The target is a C-type lysozyme inhibitor domain-containing protein from Flavobacteriaceae.

Target sequence: MQTLKQITAKLTLLITLITTVSCSGPDYEGLWKCKKKNNITIEIIKLSDKTYELKFAGVNGASVSGSVEDGVLAVNMFGNVERFSIKGNELKWTGVFADECSVFEKD

Starting nanobody, numbered sequentially along the chain: QVQLVESGGGSVQAGGSLRLSCVASGDISSVRLYGWFRQAPGKEREGVAALRVKTGSTYYADSVKGRFTVSLDNAKNTVYLQMNSLKPEDTALYYCAALSVSDDESKEDYWNFYWGQGTQVTVSA

Co-folded model of the target and the binder:
């Protein structure tokens, strides 16, 4: 009786932990500030499981949408695929438009 | 501050052409990138063309490549969007945008986007 109840509780906890970990990907959502230049910001808003909206700072900010594949957030800007990834607590931007800032941290 | 004023919108039949103009004023020496964006009813705003001031490099959304041309006249501080072979799908409010990057990195507005109020383009079938 005790052994069966303990096994059931441990399996339930293990399954819950496995499913939450398996379903977790990088969380791009938040306000990101350039490490070198404090006033450069990207606000990232989650739209669905794999899609995000990116808002670049300024009055009414420029906004684009992108999707995550294999942990990388890909965004098409003017026919160019810009890529964002998270390493530790840093958001890294690779692309032709990242010349003012390519590394951000969460505010 | 940068001010942007668009003009040249209007109505045209499919296959026609329009040229949009955007006159920039204010702190225009700080502008690094000009862009054209559009928003159709019920759709998200999308970038259609961009021009990098320093190099003259141009970038286009796939939907407009080969039909639209962005250019800059530095003497007039005017950005153009030449739109050829227009389709009903090009119907939208078109906005000029500028990315300004200040010389003073400590300023609150070091990196900012500025927008015009938009000019309407309507393409009839």
């Amino acid at each position: 009786m005790q052994t069966l109840k303990q096994i059931t509780a441990k399996l339930t906890l293990l399954i819950t932990l496995i499913t939450t970990v398996s379903c977790s990907g990088p969380d791009y959502e938040g306000l990101w500030k350039c490490k070198k230049k404090n006033n450069i910001t990207i606000e990232i808003i989650k739209l669905s499981d794999k899609t995000y909206e990116l808002k670049f700072a300024g009055v009414n900010g420029a906004s684009v949408s992108g999707s995550v594949e294999d942990g990388v957030l890909a965004v098409n800007m003017f026919g160019n695929v810009e890529r964002f990834s998270i390493k530790g607590n840093e958001l890294k931007w690779t692309g032709v438009f990242a010349d003012e800032c390519s590394v951000f941290e969460k505010d | 501050q940068v001010q942007l004023v668009e003009s040249g919108g209007g109505s045209v039949q499919a296959g026609g052409s329009l040229r949009l103009s955007c006159v920039a004023s204010g702190d225009i020496s700080s502008v690094r990138l000009y862009g054209w964006f559009r928003q159709a009813p019920g759709k998200e705003r999308e970038g259609v063309a961009a021009l990098r001031v320093k190099t003259g490099s141009t970038y286009y959304a796939d939907s407009v490549k080969g039909r639209f041309t962005v250019s800059l006249d530095n003497a007039k501080n005017t950005v153009y969007l030449q739109m050829n072979s227009l389709k009903p799908e090009d119907t939208a409010l078109y906005y000029c945008a500028a990315l300004s990057v200040s010389d003073d990195e400590s300023k609150e507005d070091y990196w900012n986007f500025y927008w015009g109020q938009g000019t309407q383009v309507t393409v009839s079938a």

All structures and outcomes here are computed predictions, not measurements.

## Round 1: Y59→L

Y59, in the binder's CDR2, rests against target F97. Carrying Y59→L, the binder is predicted to be severely impaired relative to the starting design, which is the current lead. No reliable binding mode emerges. Leucine is hydrophobic too, but probably cannot replace the ring's broad face.

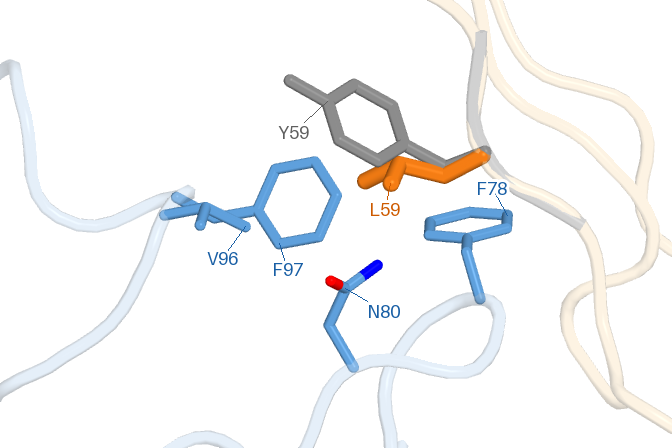
Y59→L overlaid on the earlier pose, with the old side chain gray, the new one orange, and target F78, N80, V96 and F97 blue. Dashes in these pictures mark polar contacts in a single prediction; the discussion ignores those that don't recur across predictions.

## Round 2: E108→F

In CDR3, E108 hydrogen-bonds through its backbone to target N39. With E108→F, the binder likely ranks far below the current lead. Its placement becomes uncertain. A backbone contact does not explain this, though the ring might alter the loop's shape.

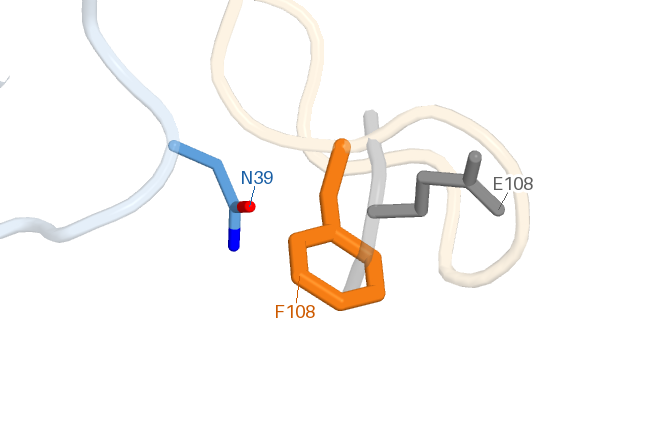
E108→F beside target N39.

## Round 3: Y110→F

Y110 of CDR3 hydrogen-bonds to target K37 and lies against K37, N39 and I40. As a variant of the current lead, Y110→F is a much weaker binder in the prediction. There is no convincing complex. Only the hydroxyl is removed, suggesting that a ring here needs its polar anchor.

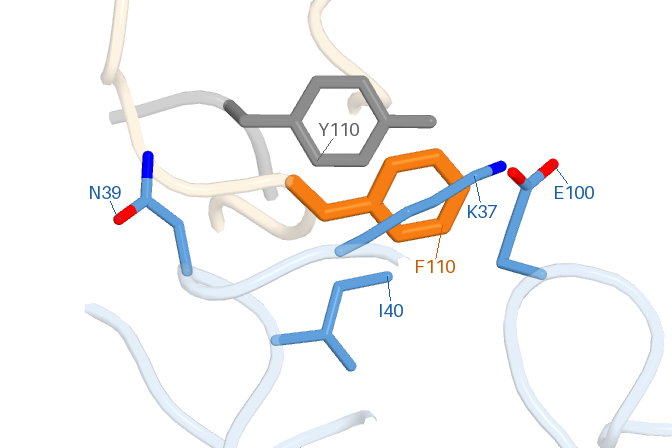
Y110→F on the earlier pose, with target K37, N39, I40 and E100.

## Round 4: L33→V

L33, in CDR1, touches target F97. After L33→V, the predicted affinity is lower than the current lead's. The nanobody sits differently, with V33 against target D99. The shorter side chain may no longer reach the phenyl ring.

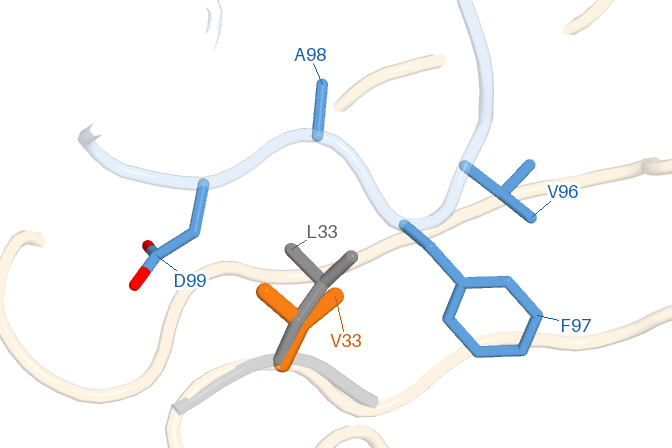
L33→V with the old binder overlaid on the new pose, near target V96, F97, A98 and D99.

## Round 5: R52→Y

R52 of CDR2 forms a salt bridge with target D99 and a hydrogen bond to the backbone of target V96. Versus the current lead, the R52→Y variant is probably the weaker binder by far. It cannot be placed reliably, plausibly because tyrosine lacks arginine's charge and its spread of hydrogen-bond donors.

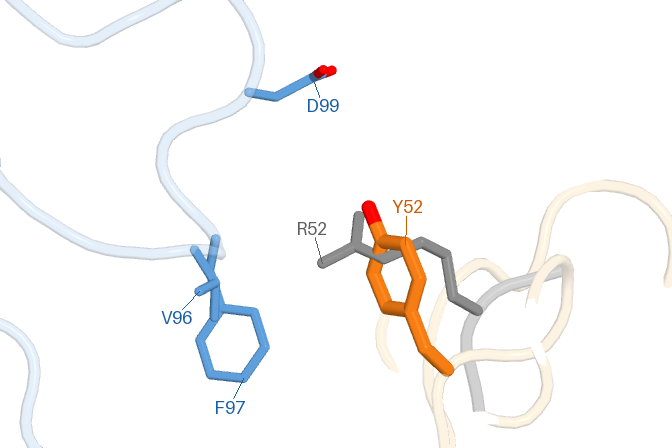
R52→Y with target V96, F97 and D99.

## Round 6: V101→I

V101, in CDR3, leans on target E100. Carrying V101→I, the binder is impaired in modelled binding relative to the current lead. Isoleucine still touches E100, so the contacts leave the loss unexplained, although space may be tight.

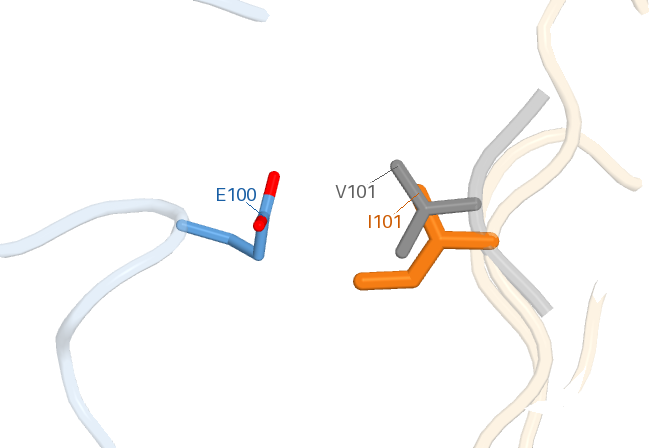
V101→I beside target E100.

## Round 7: Y59→R

This swap puts a positive charge where the CDR2 tyrosine meets target F97. With Y59→R, the binder likely ranks far below the current lead. No dependable pose appears. Taken with leucine, this suggests that the site prefers an aromatic ring.

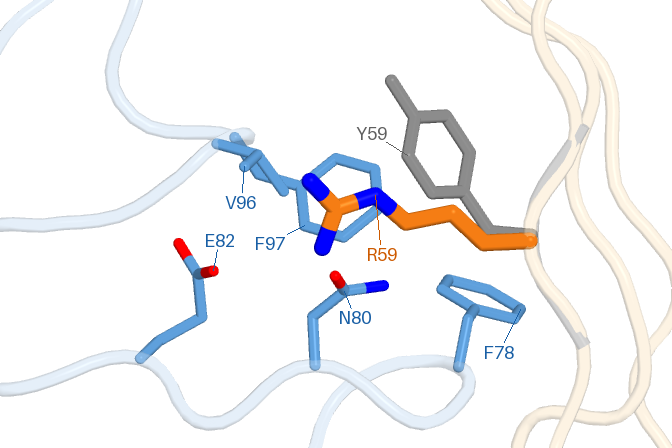
Y59→R on the earlier pose, with target F78, N80, E82, V96 and F97.

## Round 8: V101→Y

Tyrosine now replaces the CDR3 valine that touches target E100. As a variant of the current lead, V101→Y is predicted to bind far more weakly. The complex is left undefined. The penalty grows from isoleucine to tyrosine, which fits a cramped site.

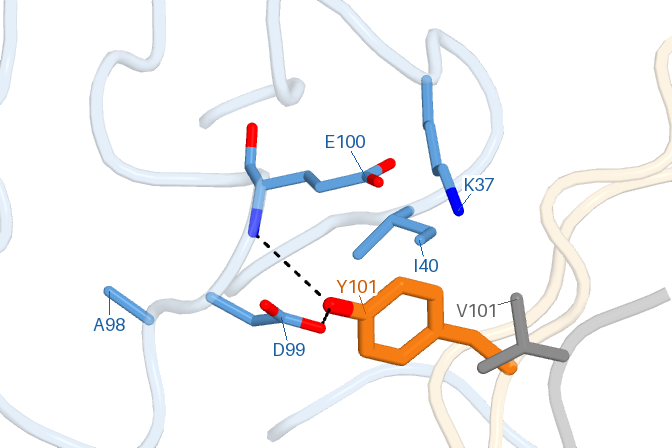
V101→Y among target K37, I40, A98, D99 and E100.

## Round 9: L33→Q

A polar amide replaces the CDR1 leucine lying against target F97. After L33→Q, the computed affinity is much lower than the current lead's. The nanobody finds no clear seat, perhaps because glutamine is a poor partner for that hydrophobic ring.

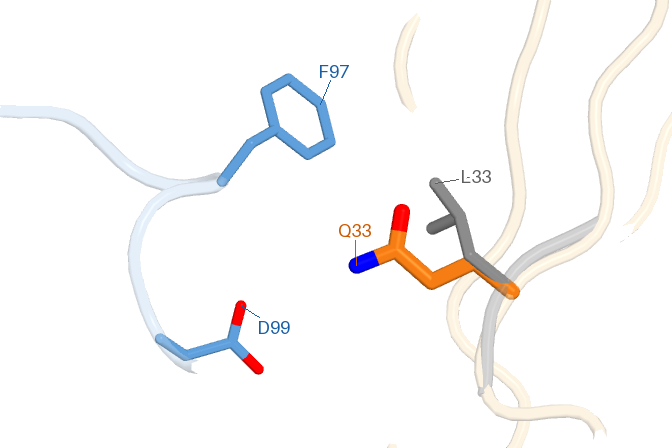
L33→Q on the earlier pose, with target F97 and D99.

## Round 10: L33→Y

The same leucine, next to target F97, becomes aromatic. Versus the current lead, the L33→Y variant is probably a much weaker binder. No trustworthy arrangement results, so this interface may be unable to accommodate the bulk.

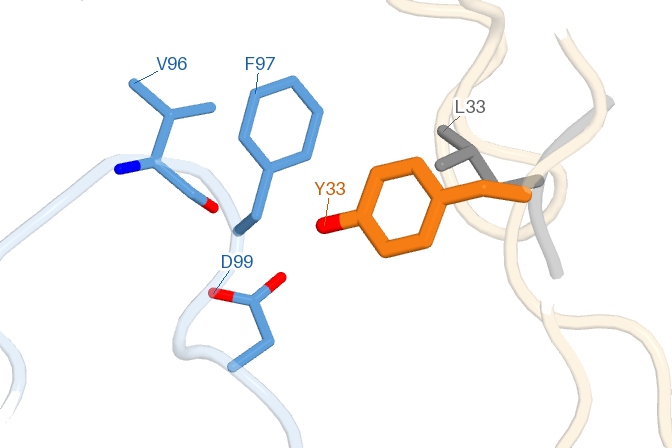
L33→Y near target V96, F97 and D99.

## Round 11: F113→W

F113 of CDR3 sits against target F56 and A62. Carrying F113→W, the binder is predicted to improve on the current lead, and the swap is kept.

W113 contacts target G58 and V59 instead. In the binder's framework, F37 gains target V59 and A62, and R45 makes a main-chain hydrogen bond with target G61. Meanwhile binder Y110, W111 and W115 lose contact with target I40, F56 and A62, respectively. The larger ring seems to resettle the interface and bring more framework into play.

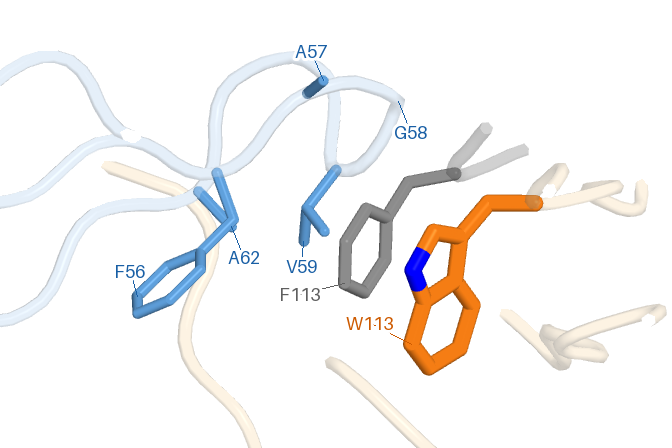
F113→W with target F56, A57, G58, V59 and A62.

## Round 12: Y110→G

In the current lead, binder Y110 lies along target K37 and hydrogen-bonds to both K37 and E100. With Y110→G, the binder likely ranks above that design, and it becomes the current lead.

G110 pairs backbone to backbone with target N39. The binder's S102 and K107 backbones gain hydrogen bonds to target K37 and N39, respectively, and its W111 bonds to the backbone of target T41. Binder F37 leaves target V59 and binder R45 loses a bond to target N60, but a like-charge approach between binder E44 and target E53 also disappears.

Removing the ring probably lets CDR3 settle closer, whereas phenylalanine keeps the bulk without the hydroxyl. That comparison is imperfect, since only the glycine variant carries W113.

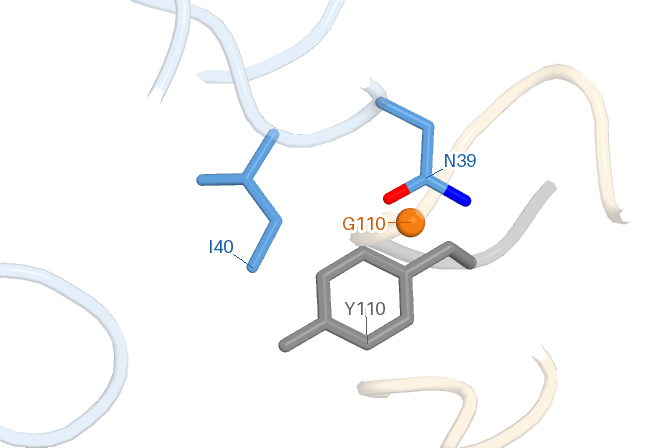
Y110→G with the old binder overlaid on the new pose, beside target N39 and I40.

## Round 13: G110→A

This swap adds a methyl to the CDR3 glycine paired with target N39. As a variant of the current lead, G110→A is expected to be a weaker binder. Alanine keeps the backbone bond and nestles against N39, and binder D109 gains a hydrogen bond to target T41. However, binder W111 loses its hold on T41, and binder E105 leaves target K37. Even a methyl may push the loop out of position.

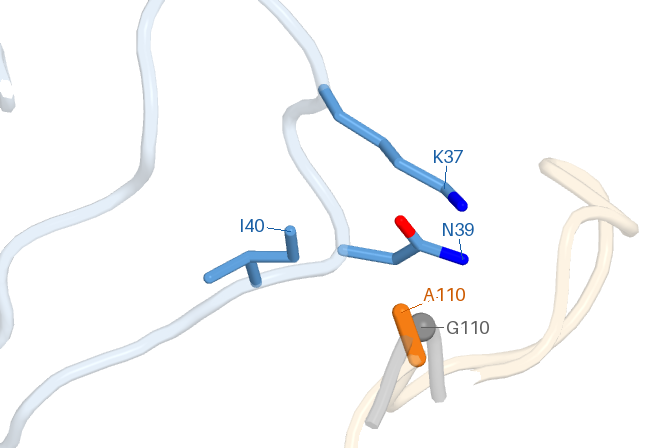
G110→A with target K37, N39 and I40.

## Round 14: L33→Y

Binder L33 still touches target F97, and tyrosine is tried again, now alongside G110 and W113. After L33→Y, the predicted affinity is about the same, and the current lead keeps leucine. Y33 retains F97 and adds packing and a hydrogen bond with target D99, while binder W111 loses packing against target T41 and W93. These changes may cancel. The contrast with round 10 shows how much a swap can depend on the rest of the binder.

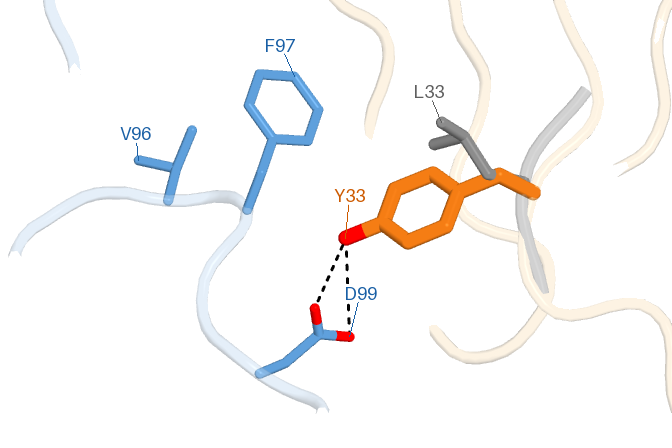
L33→Y beside target V96, F97 and D99.

## Round 15: R32→Y

R32 of CDR1 only grazes target E100 at this stage. Versus the current lead, the R32→Y variant is probably the weaker binder. Y32 hydrogen-bonds to target D99 and the F97 backbone, and presses against D99 and E100. Yet binder E105 loses target K37, and binder W111 loses packing with target T41 and E100. The cost may come from loosening CDR3, or from removing a positive charge near an acidic loop.

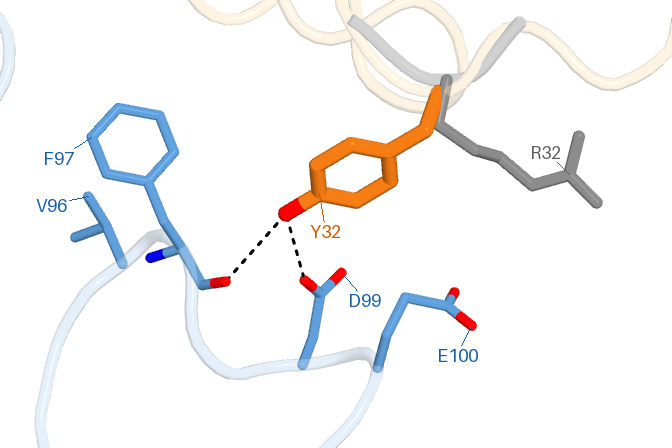
R32→Y with target V96, F97, D99 and E100.

## Round 16: K107→V

K107 of CDR3 reaches target N39 through a backbone hydrogen bond. Carrying K107→V, the binder is improved in predicted binding over the current lead, and the swap is kept. The bond persists, and binder W113 gains contact with target F56. Valine favors extended backbones and may steady the loop, though its own contact does not explain the gain.

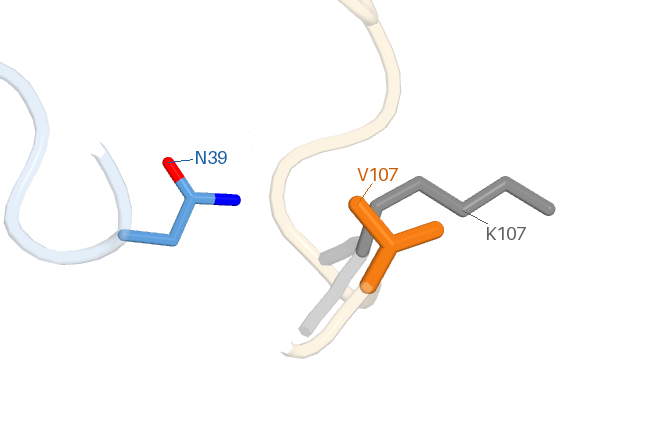
K107→V beside target N39.

## What the target wants

The best design combines F113→W, Y110→G and K107→V, and is predicted to bind far better than the start, with a confidently modelled interface.

Final sequence: QVQLVESGGGSVQAGGSLRLSCVASGDISSVRLYGWFRQAPGKEREGVAALRVKTGSTYYADSVKGRFTVSLDNAKNTVYLQMNSLKPEDTALYYCAALSVSDDESVEDGWNWYWGQGTQVTVSA

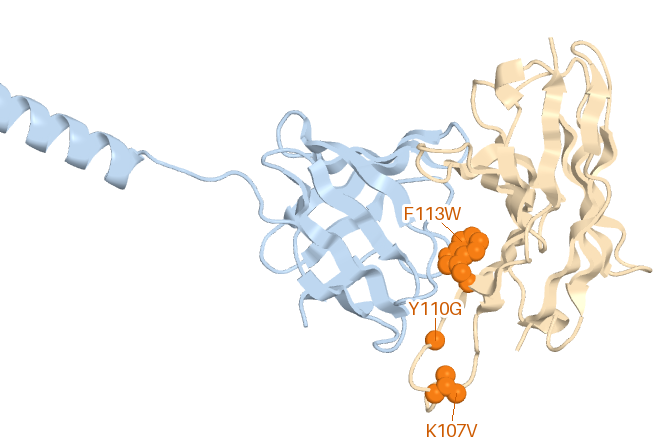
The whole final complex, with the target pale blue, the binder pale orange and the side chains that differ from the start as orange spheres.

Along the target loop from V96 to E100, the predictions favor hydrophobic contact flanked by positive charge. Binder Y59 and L33 cover target F97, while binder R52 and R32 form salt bridges with target D99 and E100. Binder position 59 appears to need its ring, and 101 does best with compact valine. Leucine is the dependable choice at 33, where tyrosine is tolerated only after CDR3 has changed.

Near target K37 to T41, they favor a CDR3 that binds through its backbone, with glycine at 110 and valine at 107. Binder W111 spans target I40, F56 and W93, and a large aromatic, W113, covers target F56, G61 and A62. Binder F37, A50 and Y60 meet target F78, though no swap tests them.

The predictions disfavor extra bulk at 101, valine or glutamine at 33, phenylalanine at 108, alanine or phenylalanine at 110, and tyrosine in place of R32 or R52. They also suggest that new local contacts are no bargain when W111 gives up some of its own.